The target is acylphosphatase from an Elusimicrobiota bacterium.

Target sequence: MDKIIIKIYGRVQGIGYRWFIYEIAQKYSLCGWVQNMDDGSVECGVKGLGDDINKFIDEIKKNYILAVVENIEIIKAENVEFPENFIIRR

Starting antibody Fv, with VH and VL each numbered sequentially: VH: EVQLVESGGGLVQPGGSLRLSCAASGFTFDRSFIHWVRQAPGKGLEWVAYIDPDDGITSYADSVKGRFTISADTSKNTAYLQMNSLRAEDTAVYYCARQEFTFDYETGTPTGLEMDYWGQGTLVTVSS VL: DIQMTQSPSSLSASVGDRVTITCRASQSVDDALAWYQQKPGKAPKLLIYSASKLQSGVPSRFSGSRSGTDFTLTISSLQPEDFATYYCQQVWDAPFTFGQGTKVEIK

A model of the two together, with the target as the first chain:
Amino acid sequence: MDKIIIKIYGRVQGIGYRWFIYEIAQKYSLCGWVQNMDDGSVECGVKGLGDDINKFIDEIKKNYILAVVENIEIIKAENVEFPENFIIRR
Amino acid sequence: EVQLVESGGGLVQPGGSLRLSCAASGFTFDRSFIHWVRQAPGKGLEWVAYIDPDDGITSYADSVKGRFTISADTSKNTAYLQMNSLRAEDTAVYYCARQEFTFDYETGTPTGLEMDYWGQGTLVTVSS
Amino acid sequence: DIQMTQSPSSLSASVGDRVTITCRASQSVDDALAWYQQKPGKAPKLLIYSASKLQSGVPSRFSGSRSGTDFTLTISSLQPEDFATYYCQQVWDAPFTFGQGTKVEIK
Repeated sequence: MDKIIIKIYGRVQGIGYRWFIYEIAQKYSLCGWVQNMDDGSVECGVKGLGDDINKFIDEIKKNYILAVVENIEIIKAENVEFPENFIIRR
Repeated sequence: EVQLVESGGGLVQPGGSLRLSCAASGFTFDRSFIHWVRQAPGKGLEWVAYIDPDDGITSYADSVKGRFTISADTSKNTAYLQMNSLRAEDTAVYYCARQEFTFDYETGTPTGLEMDYWGQGTLVTVSS
Repeated sequence: DIQMTQSPSSLSASVGDRVTITCRASQSVDDALAWYQQKPGKAPKLLIYSASKLQSGVPSRFSGSRSGTDFTLTISSLQPEDFATYYCQQVWDAPFTFGQGTKVEIK
């Protein structure tokens, strides 16, 4: 089980993107969260199998018509507590 | 069954105020944006405002900025449009509409990116 | 703001006619475009979402297409219940602007 935090930059807020990310996380049985950040980015933390996380990242970058993903940053999250499900945070 | 019911319309003098309500049922309110769209008599549709009830993000048409405030109460599944400093050109039928973010598991694609359910409208008349 | 230029503003047609209505966006909106039907005294009804996808319960004679910033609503064989006003709307960027509408009248 890998744990990472992903920061997503671009046209990513105010378009329903957190709900799309939520659905893709369900598809791959990932635990974690997604949150709109004050700087206009979306942050998501994911815990799951490495191959599933890679597929998740690929889908969220490419498969939401209203989003324009300009950049992502990925950080290993070894010492972060993760929820047992996937949640949308405010 | 999805329902949106507008209320609070009426006759008001220029400079007056009015608060519209949009009572929603039959869907996940905080997974939706709620929009207000208006239509002046004999005219086309004009988008007014939206709110994301989940995080409070709002946006307004330039014609209403500073005068109208959209809000939501998720405990009541209700959105509101507070209309201040009303003008004759604000006379219209006001609709609320939902934009629910859904997902088609058969095609693996997002759905519901548009306003799929509308209320029947409430009339606001601004006249001396 | 993204302007939606809809044409024609009205048309007259007979039952059975093929009807075409167009919208042009002033900038790219990707497929984030909807088509609505509105009958007098009623709320608008969603017909087409994501430029080309048919809303549930809408007859298959309605179709939508996109070429760049040009969008088309087609009614392949006009029926008596299709006499209404039609609007396009971009849902890409707020303000989520509508076209001015196209009134379809019986000839």

All structures and binding effects here come from computation rather than measurement.

## Round 1

The starting design is the first reference. VH Phe33 lies against target Gly14 and Ile15, and VH Phe101 against target Ile15 and Gly16. Do Phe33Tyr and Phe101Leu render the binder less effective?

Yes, far less effective in the prediction, with no reliable binding pose. These target glycines expose backbone that may suit the flat ring of Phe101 better than a branched leucine, though either substitution could be responsible.

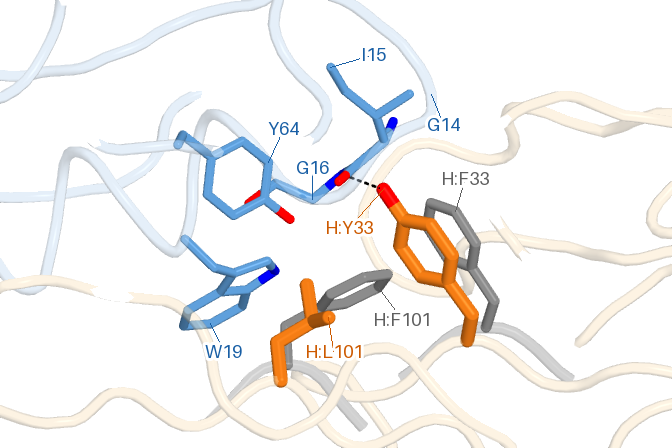
VH Phe33Tyr and Phe101Leu near target Gly14, Ile15 and Gly16, with old side chains gray, new ones orange and target residues blue. Dashes in these pictures mark polar contacts in a single prediction; the text goes by what most predictions agree on, which may be fewer bonds.

## Round 2

VH Phe103 covers target helix residues Phe20, Glu23 and Ile24, while VH Tyr105 hydrogen-bonds to that glutamate. What happens to binding with Phe103Leu and Tyr105Arg, plus VH Phe33Tyr beside target Gly14?

Predicted binding deteriorates. Tyr33 hydrogen-bonds to the Gly14 backbone, but Leu103 misses Ile24, Arg105 finds no stable partner, and some packing elsewhere disappears. Thinner coverage of the helix may be the cost. Since Tyr33 permits a pose here, Phe101Leu becomes the likelier culprit in round 1.

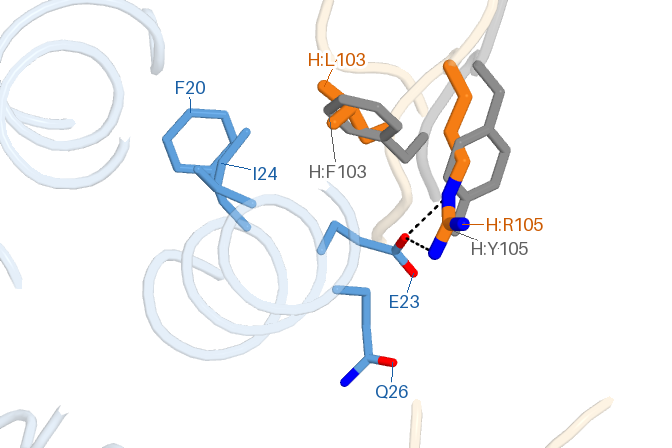
VH Phe103Leu and Tyr105Arg near target Phe20, Glu23 and Ile24.

## Round 3

VH Asp55 bonds with target Arg18 and Asn36. VL Ala32 grazes target Ile65 and Leu66, and VL Trp92 contacts target Arg11, Leu66 and Val68. Would you call the binder stronger or weaker after Asp55Ser, Ala32Val and Trp92Tyr?

Stronger, by prediction, and this becomes the reference. Val32 packs against Ile65 and Leu66. Tyr92 keeps the backbone hydrogen bond to Arg11 and the Leu66 contact, while Ser55 gives up aspartate's bonds. Better filling beside the hydrophobic loop may outweigh the losses, although no substitution is tested alone.

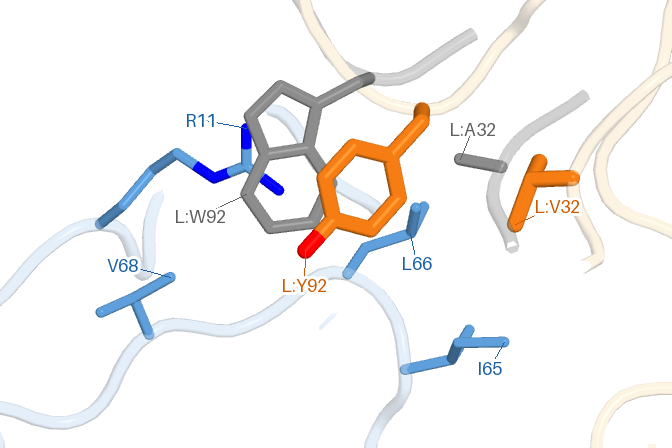
VL Trp92Tyr and Ala32Val near target Arg11, Ile65, Leu66 and Val68.

## Round 4

In CDR-H2, VH Ser55 only brushes target Arg18 and Asn36, and VH Gly56 has no lasting contact. What do Ser55Asp and Gly56Asp mean for target engagement?

Predicted engagement is about the same, so the reference stays. Asp55 regains its salt bridge to Arg18 and hydrogen bond to Asn36, while Asp56 has no steady partner. With VH Asp52 and Asp54 already pairing with Arg18, more negative charge may add little.

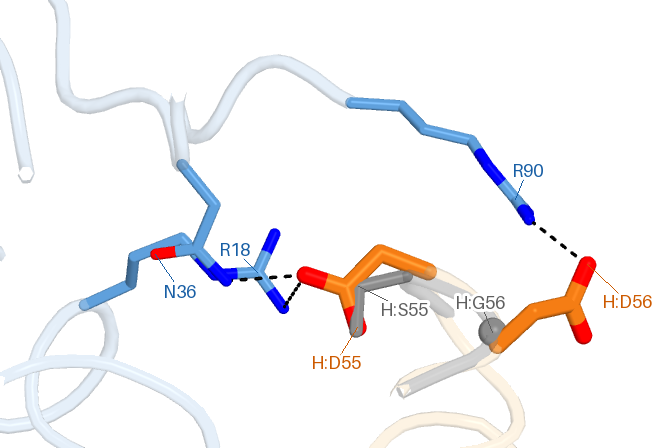
VH Ser55Asp and Gly56Asp near target Arg18 and Asn36.

## Round 5

VH Asp54 salt-bridges to target Arg18 and makes a backbone hydrogen bond with target Arg90. VH Tyr105 rests on target Glu23, and VH Thr107 skims target Lys27. Should we expect improvement from Asp54Asn, Tyr105Glu and Thr107Ile?

No, expect a steep decline, with no dependable pose. Asparagine removes a charge facing Arg18, while Glu105 would put like charges together at Glu23. Either could hurt.

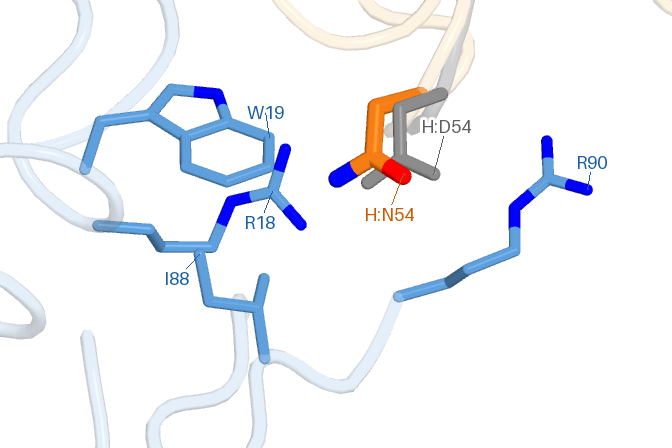
VH Asp54Asn laid onto the reference pose, near target Arg18 and Arg90.

## Round 6

Suppose we introduce VH Asp54Gly, at the partner of target Arg18, and VL Asp30Glu, which alters a residue touching target Ile65. What happens to binding?

Predicted binding decreases sharply, and no convincing pose emerges. Glu30 merely lengthens an acidic side chain, so the vanished Asp54 salt bridge seems the likelier cause.

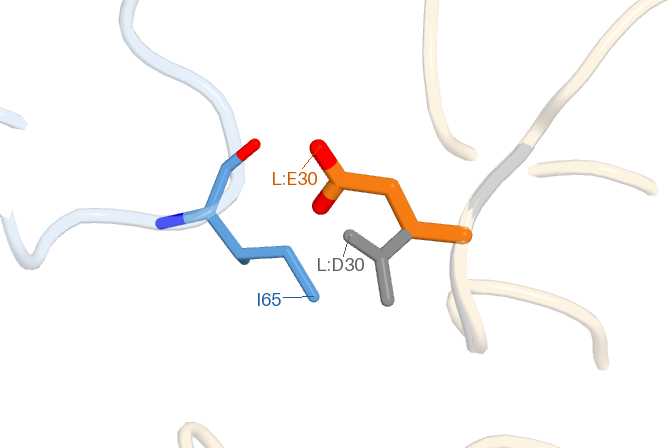
VL Asp30Glu laid onto the reference pose, near target Ile65.

## Round 7

In CDR-H3, VH Phe101 covers target Ile15 and Gly16, and VH Gly108 lightly touches target Phe20 and Ile24. Do Phe101Glu and Gly108Ser make the binder less effective?

Yes, the prediction is much worse and the pose uncertain. Burying a carboxylate where a nonpolar ring sat is probably costly, and serine might also constrain the loop.

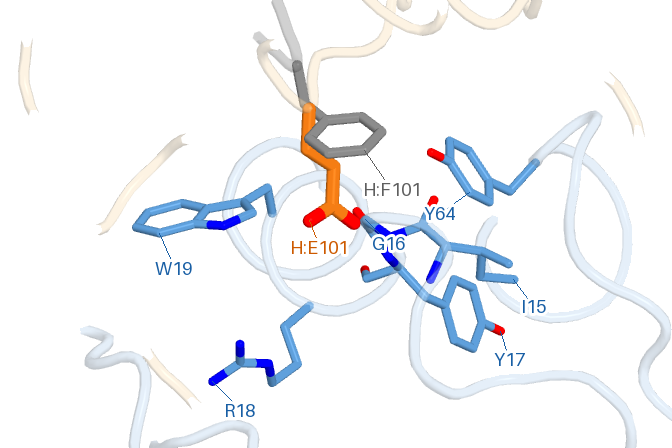
VH Phe101Glu laid onto the reference pose, near target Ile15 and Gly16.

## Round 8

VH Asp52 pairs with target Arg18. VH Phe103 contacts target Trp19, Phe20, Glu23 and Tyr64, and VH Tyr105 also meets that glutamate. What happens to binding with Asp52Leu, Phe103Tyr and Tyr105Phe?

Predicted binding deteriorates greatly, leaving no trustworthy pose. The aromatic swaps are conservative, whereas leucine cannot form a salt bridge, so suspicion falls on position 52.

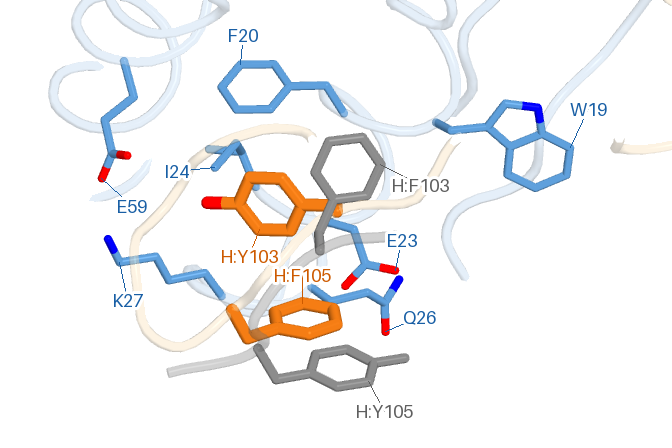
VH Phe103Tyr and Tyr105Phe laid onto the reference pose, near target Trp19, Phe20 and Glu23.

## Round 9

VH Asp30 grazes target Trp19, VH Phe33 sits on target Gly14 and Ile15, and VH Asp54 engages target Arg18 and Arg90. Would Asp30Ile, Phe33Ile and Asp54Phe give a stronger or weaker binder?

Much weaker, as modelled, with no settled pose. These hydrophobic side chains offer nothing to replace the charge pairing with Arg18, which may explain the drop.

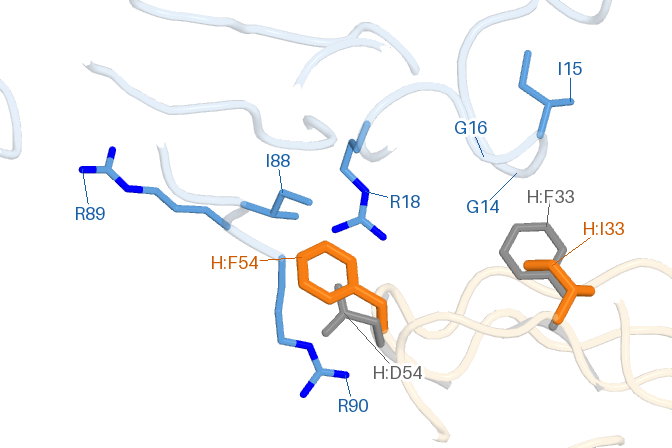
VH Asp54Phe and Phe33Ile laid onto the reference pose, near target Gly14, Ile15, Arg18 and Arg90.

## Round 10

VH Asp54Trp replaces a partner of target Arg18, and VL Asp30Tyr a neighbour of target Ile65. What is the consequence for engagement?

Predicted engagement is far weaker, and the pose is unresolved. Aromatic rings can stack on arginine, but here that apparently cannot replace an acid. The effect of Tyr30 cannot be separated out.

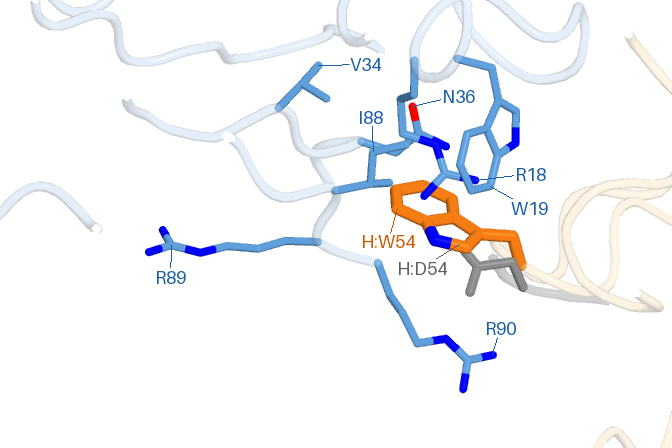
VH Asp54Trp laid onto the reference pose, near target Arg18, Trp19 and Arg90.

## Round 11

VH Phe33 packs against target Gly14 and Ile15, and VH Asp52 salt-bridges to target Arg18. If we introduce Phe33Asn and Asp52Glu, should the binder improve?

Yes, improvement is expected, and both enter the reference. Asn33 hydrogen-bonds to the Gly14 backbone, while the longer Glu52 keeps the salt bridge and also reaches Gly14. Together they may suit this exposed backbone better. VH Tyr105 also recovers a hydrogen bond to target Glu23, lost in round 3, and VH Phe103 shifts back toward target Ile24.

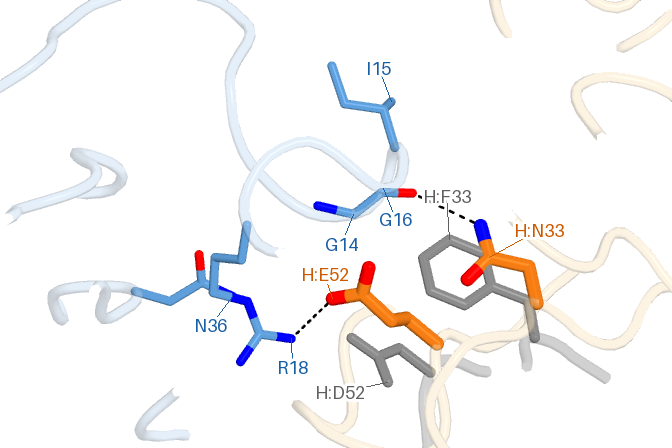
VH Asp52Glu and Phe33Asn near target Gly14, Ile15 and Arg18.

## Round 12

VH Arg31 rests on target Trp19 and salt-bridges to target Glu23, which VH Tyr105 hydrogen-bonds. VH Leu113 packs against target Tyr64 and Leu66. What happens to binding with Arg31Leu, Tyr105Ile and Leu113Ala?

Computed binding decreases markedly. Leu31 still contacts Trp19, and Ile105 touches Glu23 and target Lys27, but neither side chain can bond with the glutamate. Ala113 hardly reaches Leu66. Lost polar pairing and lost packing probably both contribute.

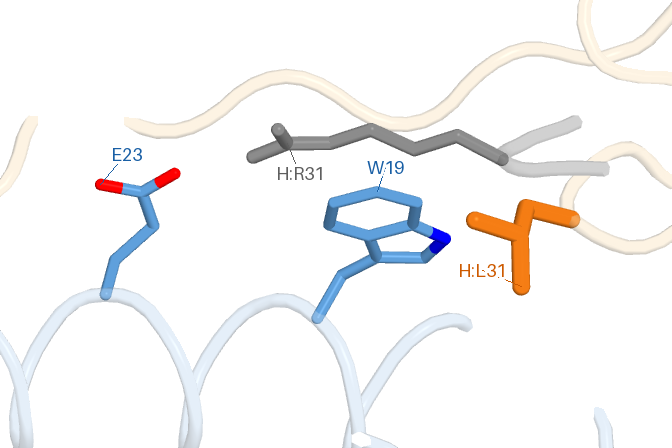
VH Arg31Leu near target Trp19 and Glu23.

## Round 13

VH Phe101 covers target Ile15 and Gly16, VH Tyr105 bonds with target Glu23, and VL Val32 fits against target Ile65 and Leu66. Do Phe101Met, Tyr105Leu and Val32Ile render the binder less effective?

Yes, much less effective by prediction, without a credible pose. Methionine is nonpolar, so position 101 may need a ring's shape too. The missing Tyr105 hydroxyl or crowding by Ile32 could also matter.

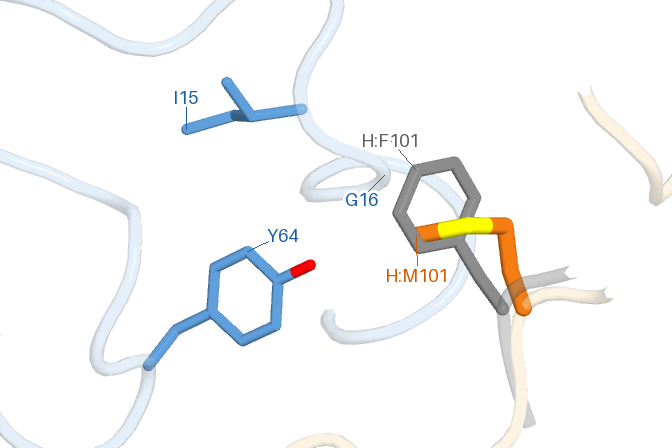
VH Phe101Met near target Ile15, Gly16 and Tyr64.

## Round 14

VH Thr102 has no regular target contact, VH Phe103 lies across target Phe20, Glu23 and Ile24, and VL Asp30 touches target Ile65. What happens to binding with Thr102Gly, Phe103Tyr and Asp30Ser?

Predicted binding improves, and all three join the reference. The contacts stay essentially unchanged, so they do not explain the gain. Glycine might ease the loop's fit, or serine might sit more comfortably than a charge beside Ile65.

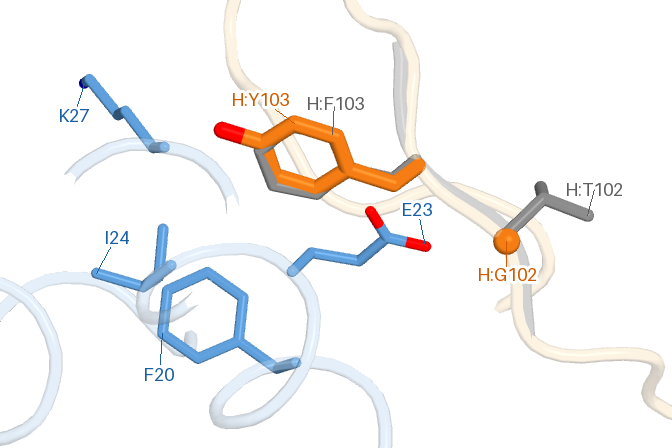
VH Phe103Tyr and Thr102Gly near target Phe20, Glu23 and Ile24.

## Round 15

VH Leu113 contacts target Tyr64 and Leu66, and VL Ser30 contacts target Ile65. Would Leu113Asp and Ser30His leave the binder stronger or weaker?

Far weaker in the prediction. Neither new residue holds a contact with the target. Aspartate is a poor match for this hydrophobic loop, and, like alanine earlier, probably fails to supply leucine's packing.

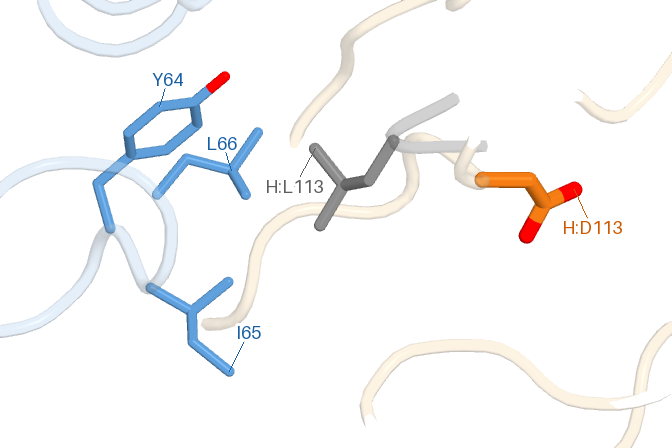
VH Leu113Asp near target Tyr64, Ile65 and Leu66.

## Round 16

VH Arg31 engages target Trp19 and Glu23, VH Pro110 meets target Phe20 and Tyr64, and VL Ser30 touches target Ile65. What do Arg31Leu, Pro110Val and Ser30Leu mean for engagement?

Much weaker engagement is predicted. Val110 and Leu30 keep their predecessors' partners, but Leu31 contacts target Ile88 instead. Losing the Glu23 salt bridge, as in round 12, is a plausible cause, as is losing proline's rigidity.

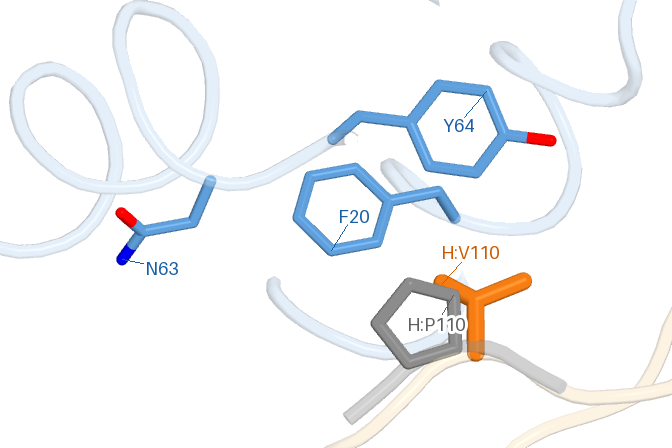
VH Pro110Val near target Phe20, Asn63 and Tyr64.

## Round 17

VH Tyr50 hydrogen-bonds to the backbone of target Gly14, VH Asp54 pairs with target Arg18, and VH Phe101 covers target Ile15 and Gly16. Should we expect improvement from Tyr50His, Asp54Tyr and Phe101Ser?

No, expect a large decline, with no reliable pose. The acid and the ring disappear together, and the shorter histidine may not reach Gly14.

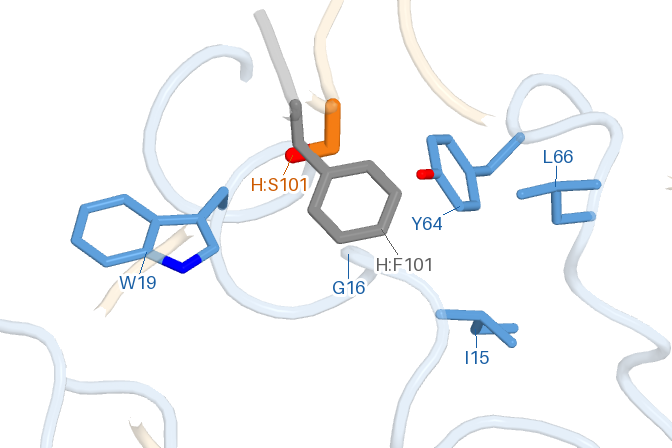
VH Phe101Ser laid onto the reference pose, near target Ile15, Gly16 and Tyr64.

## What the target wants

The best design is the reference from round 14, predicted to bind far better than the start and with a confidently modelled interface. It carries VH Phe33Asn, Asp52Glu, Asp55Ser, Thr102Gly and Phe103Tyr, plus VL Asp30Ser, Ala32Val and Trp92Tyr.

Final sequence: VH: EVQLVESGGGLVQPGGSLRLSCAASGFTFDRSNIHWVRQAPGKGLEWVAYIEPDSGITSYADSVKGRFTISADTSKNTAYLQMNSLRAEDTAVYYCARQEFGYDYETGTPTGLEMDYWGQGTLVTVSS VL: DIQMTQSPSSLSASVGDRVTITCRASQSVSDVLAWYQQKPGKAPKLLIYSASKLQSGVPSRFSGSRSGTDFTLTISSLQPEDFATYYCQQVYDAPFTFGQGTKVEIK

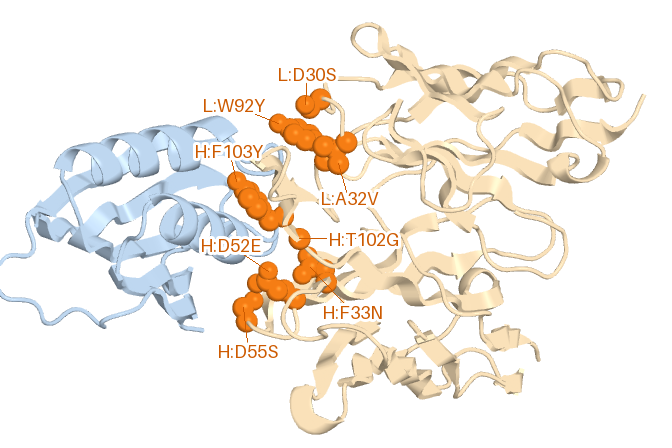
The final complex, with the target pale blue, the binder pale orange and side chains that differ from the start as orange spheres.

The predictions favor acids at VH 52 and 54 facing target Arg18, with no need for another at VH 55. At the target's Gly14 to Gly16 loop, they favor hydrogen bonds from VH Asn33 and Tyr50 and the ring of VH Phe101. Along the target helix, they favor an aromatic at VH 103, with VH Arg31 and Tyr105 bonding to target Glu23.

The target's Tyr64 to Leu66 loop appears to suit nonpolar packing from VH Pro110, VH Leu113 and VL Val32, with a small serine at VL 30. VL Tyr92 and Asp93 hold target Arg11 through a backbone hydrogen bond and a salt bridge.

Above all, the predictions argue against replacing VH Asp54 or Phe101, since every variant that does so lacks a reliable pose. They also disfavor removing the polar partners of target Glu23, and shrinking or charging VH Leu113. Substitutions always come in groups here, so each single-position preference remains an inference.